The starting design is an antibody Fv that sits against a DinB family protein from Dictyoglomus, covering parts of its helices and a neighbouring stretch of strand and loop.

Target: MHSIWEIVNHLIFGKEYLINILEGKEIPSEDDFKTPDDTSEEAWKNTVKKLEEVHNKLIEILKGKTDEDLDKSLGEYGTLEDNLYGIISHDCYHAGQIVLILQLMGLNL

Starting design: VH: DVHLQESGPGLVKPSQSLSLTCYVTGYSITRLADWTWIRQFPGNKLEWMGYIRFRGKIFYNPSLKNRISITRDTSKNQFFLKLNSVTAEDTASYYCAASGHLFGIVSVYWGQGTTLTVSS VL: QIVLTQSPAIMSASPGEKVTLTCSASSTLEGYPIYWYQQKPGSSPKLWIYSNSKLASGVPARFSGSGSGTSYSLTISSLEAEDGASYFCHQPHIHPLTFGGGTKLEIK

In silico complex, binder last:
């Protein structure tokens, strides 16, 4: 079972993965569910800020896309539509996972 | 286990329409994949006929424009090929297939194929 | 339309030989990696190689794929009797999707 922080790092990784595909960059091999080295409150705030920054960058790239772009191949990664379906499903799944962890810790949501 | 199986009449007379059904089990046709018709002529040449995407958008080979129709029934988990005004040149083995890409994983499944002969 | 040309249409080779099958594209497929299918008589085609060079599940390590731009190949490092089949290249990216004419590999 992954911690909430590791799940957030995984979300950042997935969004950067798609950004790299959309920018035509190579996908580096990286630690996906990275366990944080620094567990301070400041480090956590920086992680949340990073998630927001990566998400906003992805949104700006997507605003430049048209409906015709949905059907275009991204080579070995499928179409843009495939990847949008994937990233939306990915966010929903892990948001639910985070809520479940909070409920197990006794937090009402 | 995704499984696809073609069904159709086997023999069609010239100028009539051929109609084929693809029966899909183990995976919903509304989930991510391209739901595809491919035919193979005598002499082994393969032709992509078209597909219906998982959200329902349809793409046809321009060579078949105005003769081809691909549709689906999501409640039965089936998709269909109709080819109008057939000639002997439409004699082929017909396959349904599914392909998908998700997170760098490629999956491709083909049916067994069904031979369709156009003869008077 | 992207035309994929495979030559020769028929090739013969003996067990243990190295075999290379080729596929030429009428325009560049850079960024649009191809598939290879294997088909035995009486069976549907099976995905053999995807993304130019990645082996599909269950494909023996003696198979490899390479190429870029307009020129692609499938290589069998040491031919086995079971490798006799027709091999097709396929581009699954640019509508209309297209297949090569195939090469039938016959075992001597």
């Amino acid at each position: 079972m992954h911690s909430i922080w590791e799940i957030v790092n995984h979300l950042i990784f997935g969004k950067e993965y798609l950004i790299n595909i959309l920018e035509g960059k190579e996908i580096p091999s990286e630690d996906d569910f990275k366990t944080p080295d620094d567990t301070s409150e400041e480090a956590w705030k920086n992680t949340v800020k990073k998630l927001e920054e990566v998400h906003n960058k992805l949104i700006e790239i997507l605003k430049g896309k048209t409906d015709e772009d949905l059907d275009k191949s991204l080579g070995e990664y499928g179409t843009l539509e495939d990847n949008l379906y994937g990233i939306i499903s990915h966010d929903c799944y892990h948001a639910g996972q985070i809520v479940l962890i909070l409920q197990l810790m006794g937090l009402n949501l | 286990d995704v499984h696809l199986q073609e069904s159709g009449p086997g023999l069609v007379k010239p100028s009539q329409s051929l109609s084929l059904t693809c029966y899909v089990t183990g995976y919903s046709i509304t989930r991510l994949a391209d739901w595809t018709w491919i035919r193979q002529f005598p002499g082994n040449k393969l032709e992509w006929m078209g597909y219906i995407r998982f959200r329902g958008k349809i793409f046809y080979n321009p060579s078949l424009k105005n003769r081809i129709s691909i549709t689906r029934d999501t409640s039965k988990n089936q998709f269909f090929l109709k080819l109008n005004s057939v000639t002997a040149e439409d004699t082929a083995s017909y396959y349904c297939a599914a392909s998908g890409h998700l997170f760098g994983i490629v999956s491709v499944y083909w049916g067994q194929g069904t031979t369709l002969t156009v003869s008077s | 339309q992207i035309v994929l040309t495979q030559s020769p249409a028929i090739m013969s080779a003996s067990p243990g030989e190295k075999v290379t099958l080729t596929c030429s594209a009428s325009s560049t497929l850079e960024g649009y990696p191809i598939y290879w299918y294997q088909q035995k008589p009486g069976s549907s085609p099976k995905l053999w190689i995807y993304s130019n060079s990645k082996l599909a599940s269950g494909v023996p390590a003696r198979f490899s794929g390479s190429g870029s731009g307009t020129s692609y190949s499938l290589t069998i490092s040491s031919l086995e009797a079971e490798d006799g089949a027709s091999y097709f290249c396929h581009q699954p990216h640019i509508h209309p999707l297209t297949f090569g004419g195939g090469t039938k590999l016959e075992i001597k």

All structures and binding effects here are inferred by computation, not observed. Numbering runs sequentially along each chain rather than following an antibody scheme.

Heavy-chain CDR-H2 faces the target's acidic Asp71, Glu81 and Asp82, CDR-H3 reaches target Gly86 and His90, and the light chain covers target Ser73 to Glu76. Each mutant is compared with the baseline, the best design so far.

## Two serines and a leucine

What do heavy-chain Arg53Ser and Phe103Ser do alongside light-chain Tyr32Leu? Arg53 bonds to target Thr79, Glu81 and Asp82, Phe103 rests on Gly86 and His90, and Tyr32 on Ser73.

Affinity is expected to fall sharply. No reliable binding geometry emerges, perhaps because serine replaces neither the salt bridges nor the nonpolar bulk.

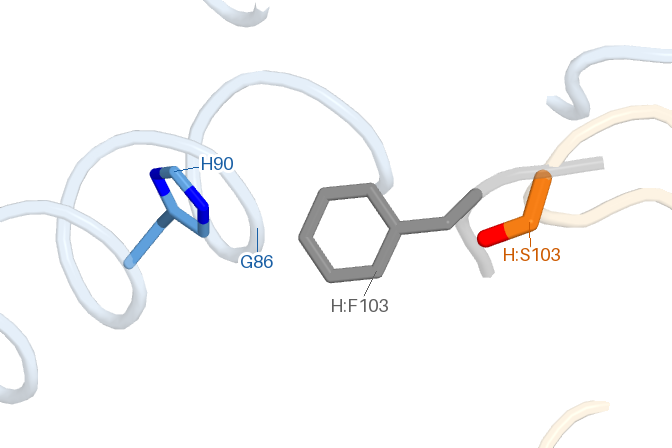
Heavy-chain Phe103Ser near target Gly86 and His90, with the old side chain gray, the new orange and target residues blue. Here and below, any dashes link polar atoms that lie close in one sampled model; the description keeps to bonds found in a majority of the models.

## Relocating an arginine

How about heavy-chain Arg55Trp, Phe59Arg and Phe103Val? The original residues respectively pair with target Glu81, lean on Asp71, and cover Gly86 and His90.

This mutant is expected to be a much weaker binder. Its placement is uncertain, but tryptophan cannot form a salt bridge, and valine may be too short.

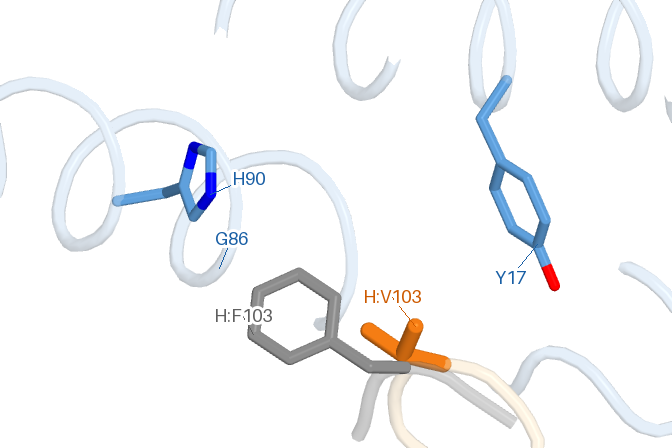
Heavy-chain Phe103Val with target Tyr17, Gly86 and His90.

## Histidine and lysine

Can heavy-chain Phe103His, over target Gly86 and His90, combine with light-chain Pro33Lys, where proline lies against target Gly75 and Glu76?

The pair is predicted to be strongly deleterious, with no dependable model of the complex. Both mutations put polar groups into close packing, which may be costly.

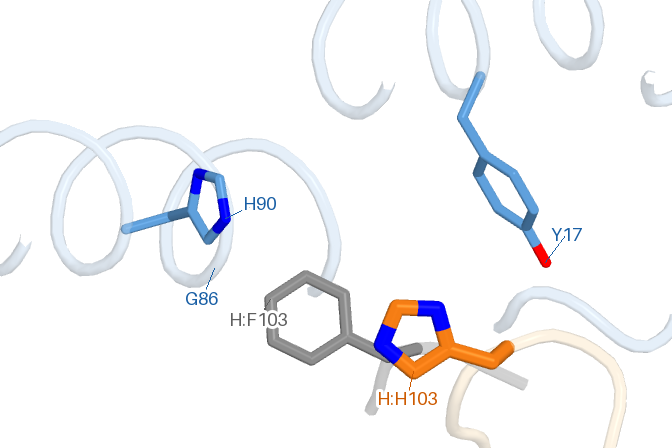
Heavy-chain Phe103His with target Tyr17, Gly86 and His90.

## Tryptophan in CDR-H1

What follows from heavy-chain Leu32Trp and Lys57Arg with light-chain Lys54Gly? Leu32 nestles against target Asp82 and Tyr85, while the lysines pair with Asp71 and Glu76, respectively.

A large loss of affinity is expected. The fit is unresolved; tryptophan may crowd the helix, and glycine gives up a charge pair.

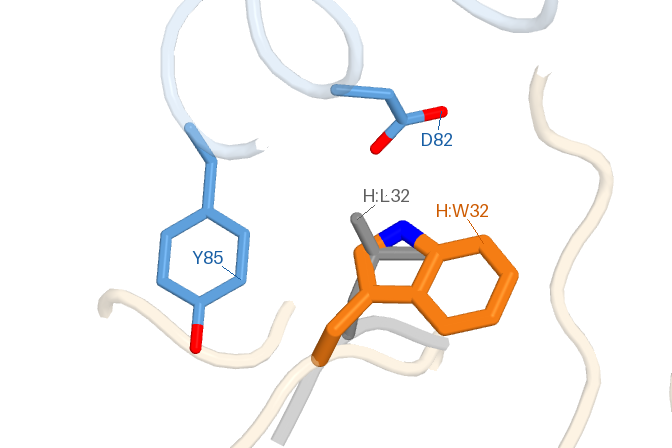
Heavy-chain Leu32Trp beside target Asp82 and Tyr85.

## Around the target loop

How do light-chain Pro33Phe and Ser51Gly fare? Pro33 contacts target Gly75 and Glu76, and Ser51 grazes Glu76.

They are expected to reduce affinity. No clear arrangement is found, though losing proline's compact, rigid ring could unsettle CDR-L1.

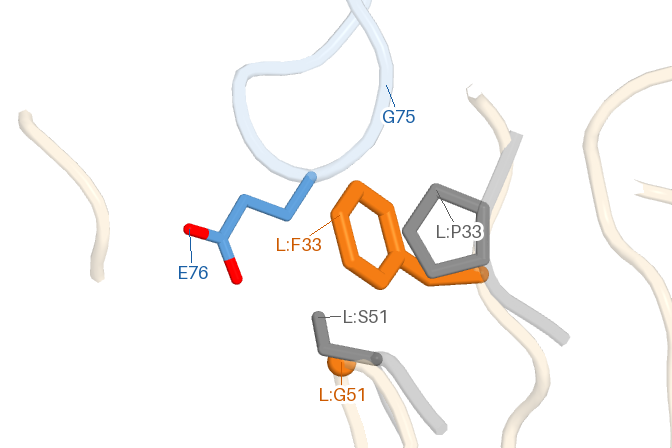
Light-chain Pro33Phe and Ser51Gly near target Gly75 and Glu76.

## Exchanging charges

What if heavy-chain Arg31Asn accompanies Phe59Arg? Arg31 has no lasting target contact, and Phe59 leans on target Asp71.

The combination is predicted to be beneficial and becomes the baseline. Arg59 forms salt bridges with target Glu68 and Asp71, while Asn31 brushes Tyr85. Heavy-chain Tyr51 gains a hydrogen bond to Asp71, and Lys57 reaches Glu68 and the Asp67 backbone. This polar network plausibly helps, although Phe59Arg also appeared in a losing mutant.

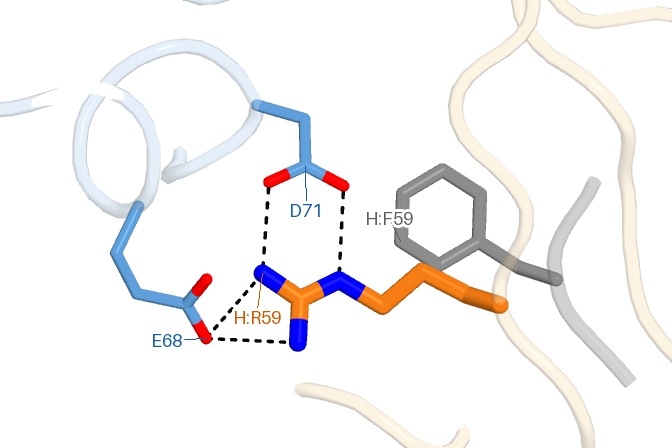
Heavy-chain Phe59Arg beside target Glu68 and Asp71.

## Proline and aspartate

Where do heavy-chain Arg59Phe and Ser107Pro lead with light-chain Tyr32Asp? Arg59 pairs with target Glu68 and Asp71, Ser107 makes no regular contact, and Tyr32 covers Ser73.

A far weaker binder is expected, with no trustworthy placement. Aspartate may be unwelcome near this acidic surface, and proline could distort CDR-H3.

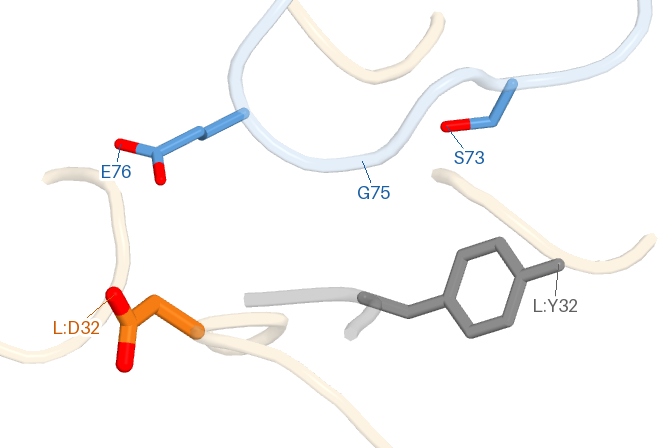
Light-chain Tyr32Asp, overlaid on the baseline's pose, near target Ser73, Gly75 and Glu76.

## Reworking CDR-H2

What about heavy-chain Tyr51Lys, Phe54Met and Arg55Asn? Tyr51 hydrogen-bonds to target Asp71, Phe54 rests on Glu81 and Tyr85, and Arg55 pairs with Glu81.

The set is predicted to be deleterious. Lys51 gains a salt bridge to Asp71, but Met54 only skims Glu81, and Asn55 offers it a neutral hydrogen bond. The lost aromatic packing and charge pair probably outweigh the gain.

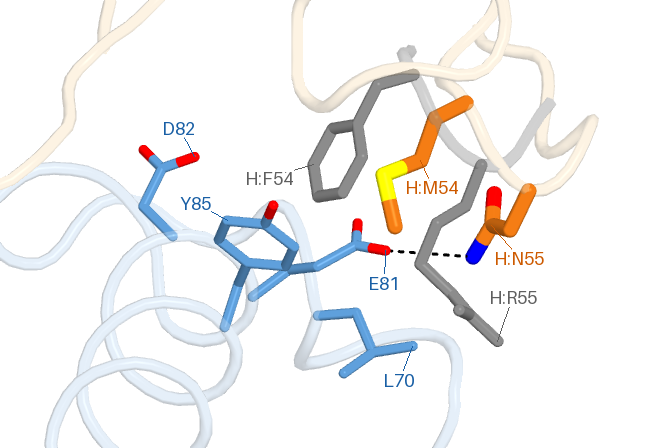
Heavy-chain Phe54Met and Arg55Asn with target Leu70, Glu81, Asp82 and Tyr85.

## Two tyrosines

How do heavy-chain Leu32Tyr and Arg59Tyr compare with a leucine against target Asp82 and Tyr85 and an arginine bridging Glu68 and Asp71?

They are expected to reduce affinity greatly, and the complex is poorly defined. Both aromatics tried at heavy-chain 32 accompany large losses, suggesting limited room.

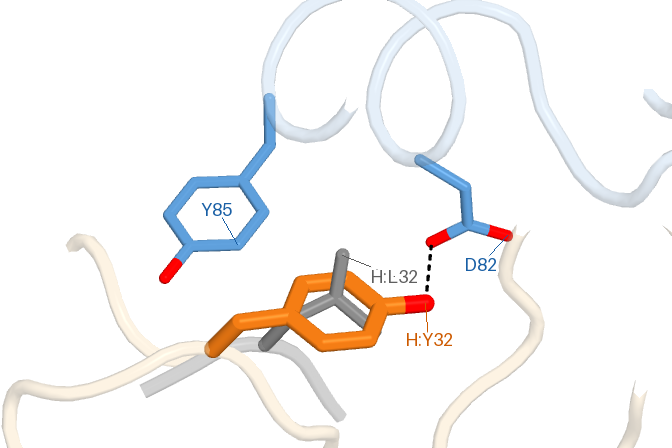
Heavy-chain Leu32Tyr beside target Asp82 and Tyr85.

## Three polar side chains

What comes of heavy-chain Tyr51Lys, Arg59Asn and Leu102Thr? Tyr51 bonds to target Asp71, Arg59 to Glu68 and Asp71, and Leu102 lies against Tyr85.

This mutant is expected to be a weaker binder. Lys51 and Thr102 find no stable partner, and Asn59 hardly reaches Asp71. Heavy-chain Phe103 also leaves Gly86, so both the acidic patch and the helix seem less well held.

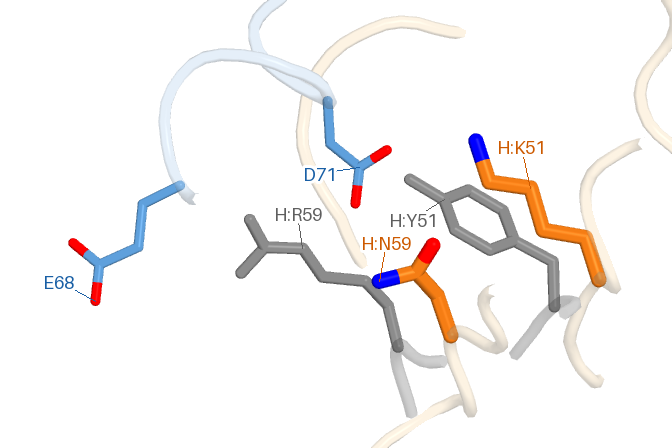
Heavy-chain Arg59Asn and Tyr51Lys near target Glu68 and Asp71.

## Lysine and glutamine in CDR-H3

What happens with heavy-chain His101Lys and Phe103Gln plus light-chain Gly31Leu? His101 lies along target Glu76 to Gly78, bonding to the backbone; Phe103 covers Gly86, and Gly31 grazes Gly75.

Affinity is expected to drop. Lys101 retains only Glu76, Gln103 disengages, and Leu31 adds little. Heavy-chain Leu102 loses Tyr85, suggesting that the loop's nonpolar tip has loosened.

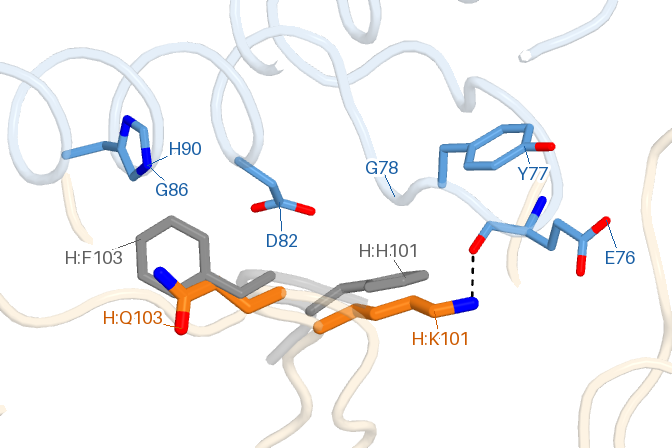
Heavy-chain His101Lys and Phe103Gln with target Glu76, Tyr77, Gly78, Asp82, Gly86 and His90.

## Moving a histidine

And heavy-chain His101Asn, Phe103Leu and Gly104His? His101 follows target Glu76 to Gly78, Phe103 covers Gly86, and Gly104 has no consistent partner.

These mutations are expected to enhance affinity, and all are carried forward. Asn101 keeps a bond to the Glu76 backbone, Leu103 still covers Gly86, and His104 settles against Tyr17 and Tyr77 while hydrogen-bonding to Asn83. That added ring is a likely contributor, though its effect is not isolated.

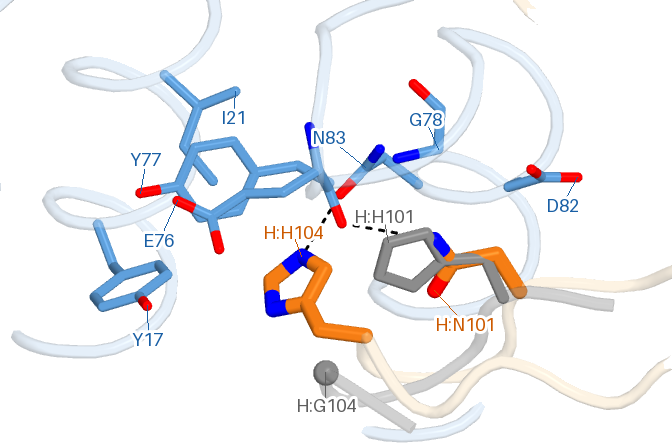
Heavy-chain His101Asn and Gly104His with target Tyr17, Ile21, Glu76, Tyr77, Gly78, Asp82 and Asn83.

## At the rim

What do heavy-chain Tyr51Trp and light-chain Gly31Gln change? Tyr51 hydrogen-bonds to target Asp71, and Gly31 just reaches Gly75.

The pair is predicted to be neutral, so the baseline stands. Trp51 loses the hydrogen bond and Gln31 remains marginal, suggesting that neither position carries much of the interface.

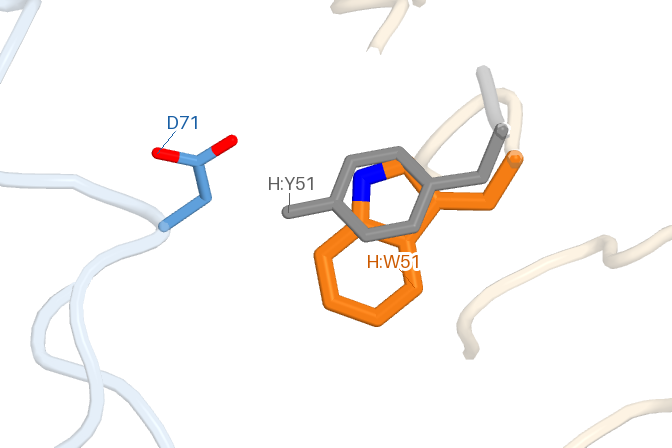
Heavy-chain Tyr51Trp beside target Asp71.

## Two bases and a serine

How do heavy-chain Asn101Arg and Leu103Ser work with light-chain His95Lys? Asn101 touches target Glu76 and Gly78, Leu103 covers Gly86, and His95 brushes Asp71.

The predicted effect is deleterious. Arg101 contacts Glu76 and Tyr77, and Lys95 bonds to the Asp71 backbone, but Ser103 loses its hold. Heavy-chain Leu102 leaves Tyr85, and Lys57 loses its Asp71 salt bridge. The new polar contacts apparently cannot compensate.

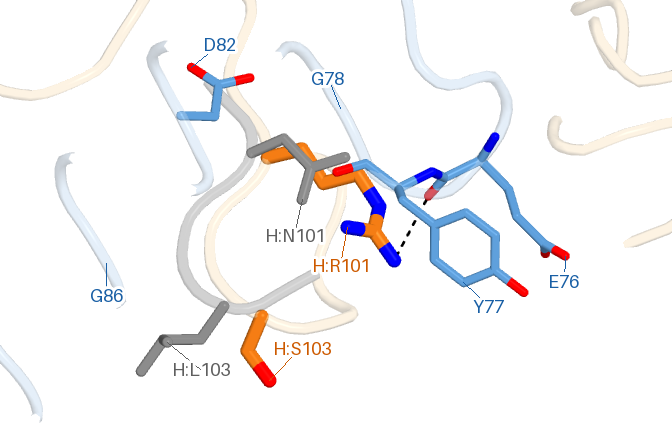
Heavy-chain Asn101Arg and Leu103Ser with target Glu76, Tyr77, Gly78, Asp82 and Gly86.

## Phenylalanine, isoleucine and threonine

What results from heavy-chain Arg59Phe and Gly100Ile with light-chain His93Thr? Arg59 pairs with target Glu68 and Asp71, Gly100 has no steady partner, and His93 bonds to Ser73 and touches Gly75.

A stronger binder is expected, and it becomes the baseline. Phe59 leans on Asp71, Thr93 grazes Ser73, and heavy-chain Leu103 now reaches His90. With several polar bonds lost, the contacts do not explain the gain well. Ile100 stays off the target but might brace CDR-H3.

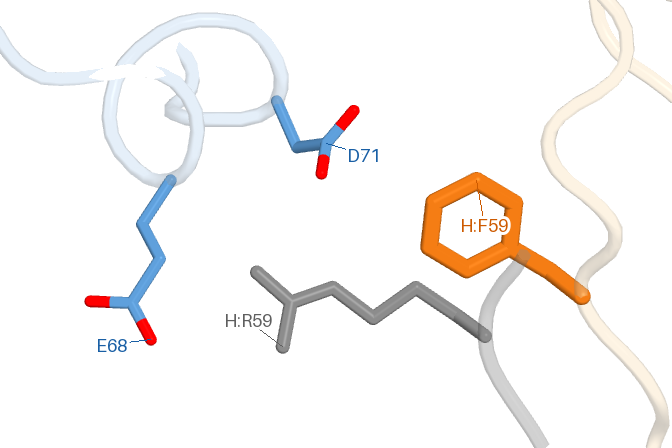
Heavy-chain Arg59Phe near target Glu68 and Asp71.

## Glutamine and threonine

What about heavy-chain Asn31Gln and His104Thr? Asn31 skims target Tyr85, while His104 engages Tyr17, Tyr77 and Asn83.

Affinity is expected to decline steeply, and no convincing complex forms. Threonine probably cannot span the site that histidine fills, although glutamine may share responsibility.

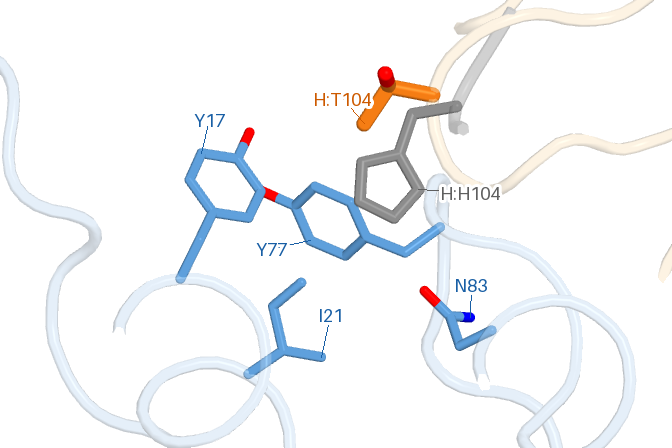
Heavy-chain His104Thr, overlaid on the baseline's pose, with target Tyr17, Ile21, Tyr77 and Asn83.

## Along the strand

How does heavy-chain Asn101Leu fare with light-chain Pro33Asn? Asn101 now lightly touches target Glu76 to Gly78 and Asp82, while Pro33 rests on Gly75 and Glu76.

The mutant is predicted to be highly deleterious, its orientation uncertain. Every replacement of Pro33 accompanies a loss, consistent with proline shaping its loop.

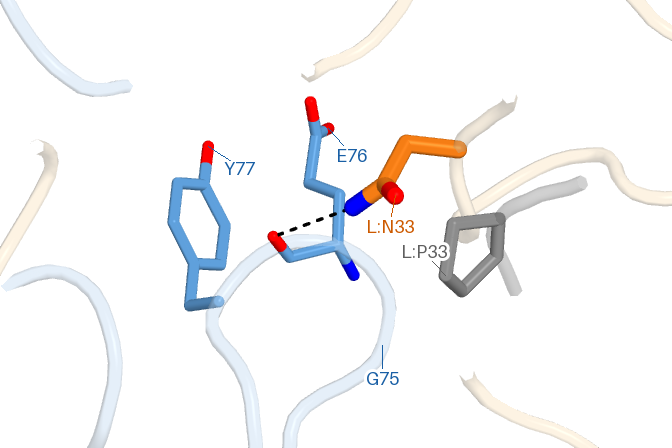
Light-chain Pro33Asn near target Gly75, Glu76 and Tyr77.

## Rearranging rings

What do heavy-chain Phe54Tyr and Leu103Phe do with light-chain Tyr32Pro? Phe54 contacts target Glu81 and Tyr85, Leu103 covers Gly86 and His90, and Tyr32 lies over Ser73.

This is expected to be a much weaker binder, with no settled geometry. Phenylalanine served at 103 earlier, so the added hydroxyl, the proline or the altered CDR-H3 surroundings may be responsible.

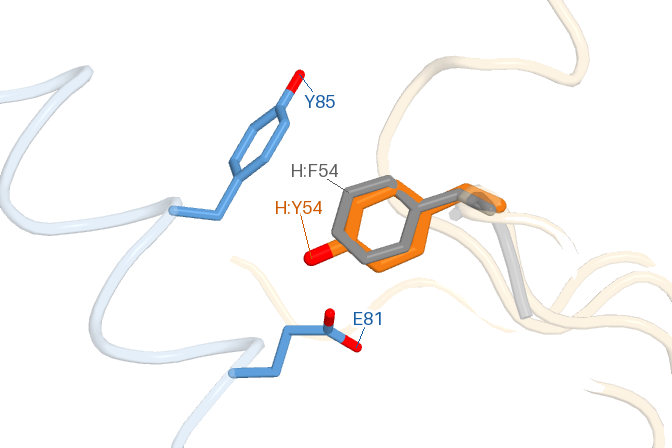
Heavy-chain Phe54Tyr beside target Glu81 and Tyr85.

## What this target wants

The best design keeps heavy-chain Arg31Asn, Gly100Ile, His101Asn, Phe103Leu and Gly104His, plus light-chain His93Thr; heavy-chain 59 returns to phenylalanine. It is expected to be a far stronger binder than the start, with moderate confidence in its modelled interface.

Final design: VH: DVHLQESGPGLVKPSQSLSLTCYVTGYSITNLADWTWIRQFPGNKLEWMGYIRFRGKIFYNPSLKNRISITRDTSKNQFFLKLNSVTAEDTASYYCAASINLLHIVSVYWGQGTTLTVSS VL: QIVLTQSPAIMSASPGEKVTLTCSASSTLEGYPIYWYQQKPGSSPKLWIYSNSKLASGVPARFSGSGSGTSYSLTISSLEAEDGASYFCHQPTIHPLTFGGGTKLEIK

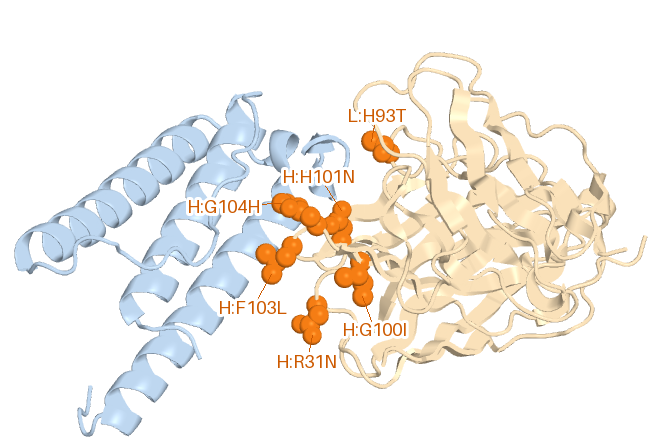
The final complex, with target pale blue, binder pale orange and side chains differing from the start as orange spheres.

Because mutations came in groups, individual preferences remain inferences. The predictions favor positive charges at heavy-chain 53, 55 and 57, facing target Asp71, Glu81 and Asp82, and at light-chain 54, facing Glu76. They favor nonpolar packing along the target helix: heavy-chain Leu32, Phe54 and Leu102 on Tyr85, and Leu103 on Gly86 and His90. Heavy-chain His104 suits target Tyr17, Tyr77 and Asn83, while light-chain Tyr32 and Pro33 suit Ser73 to Glu76. Heavy-chain 59 accepts arginine or phenylalanine, depending on context.

The predictions argue against aromatics at heavy-chain 32, small or polar residues at heavy-chain 103, replacing light-chain Pro33, and trading nonpolar packing for extra polar contacts.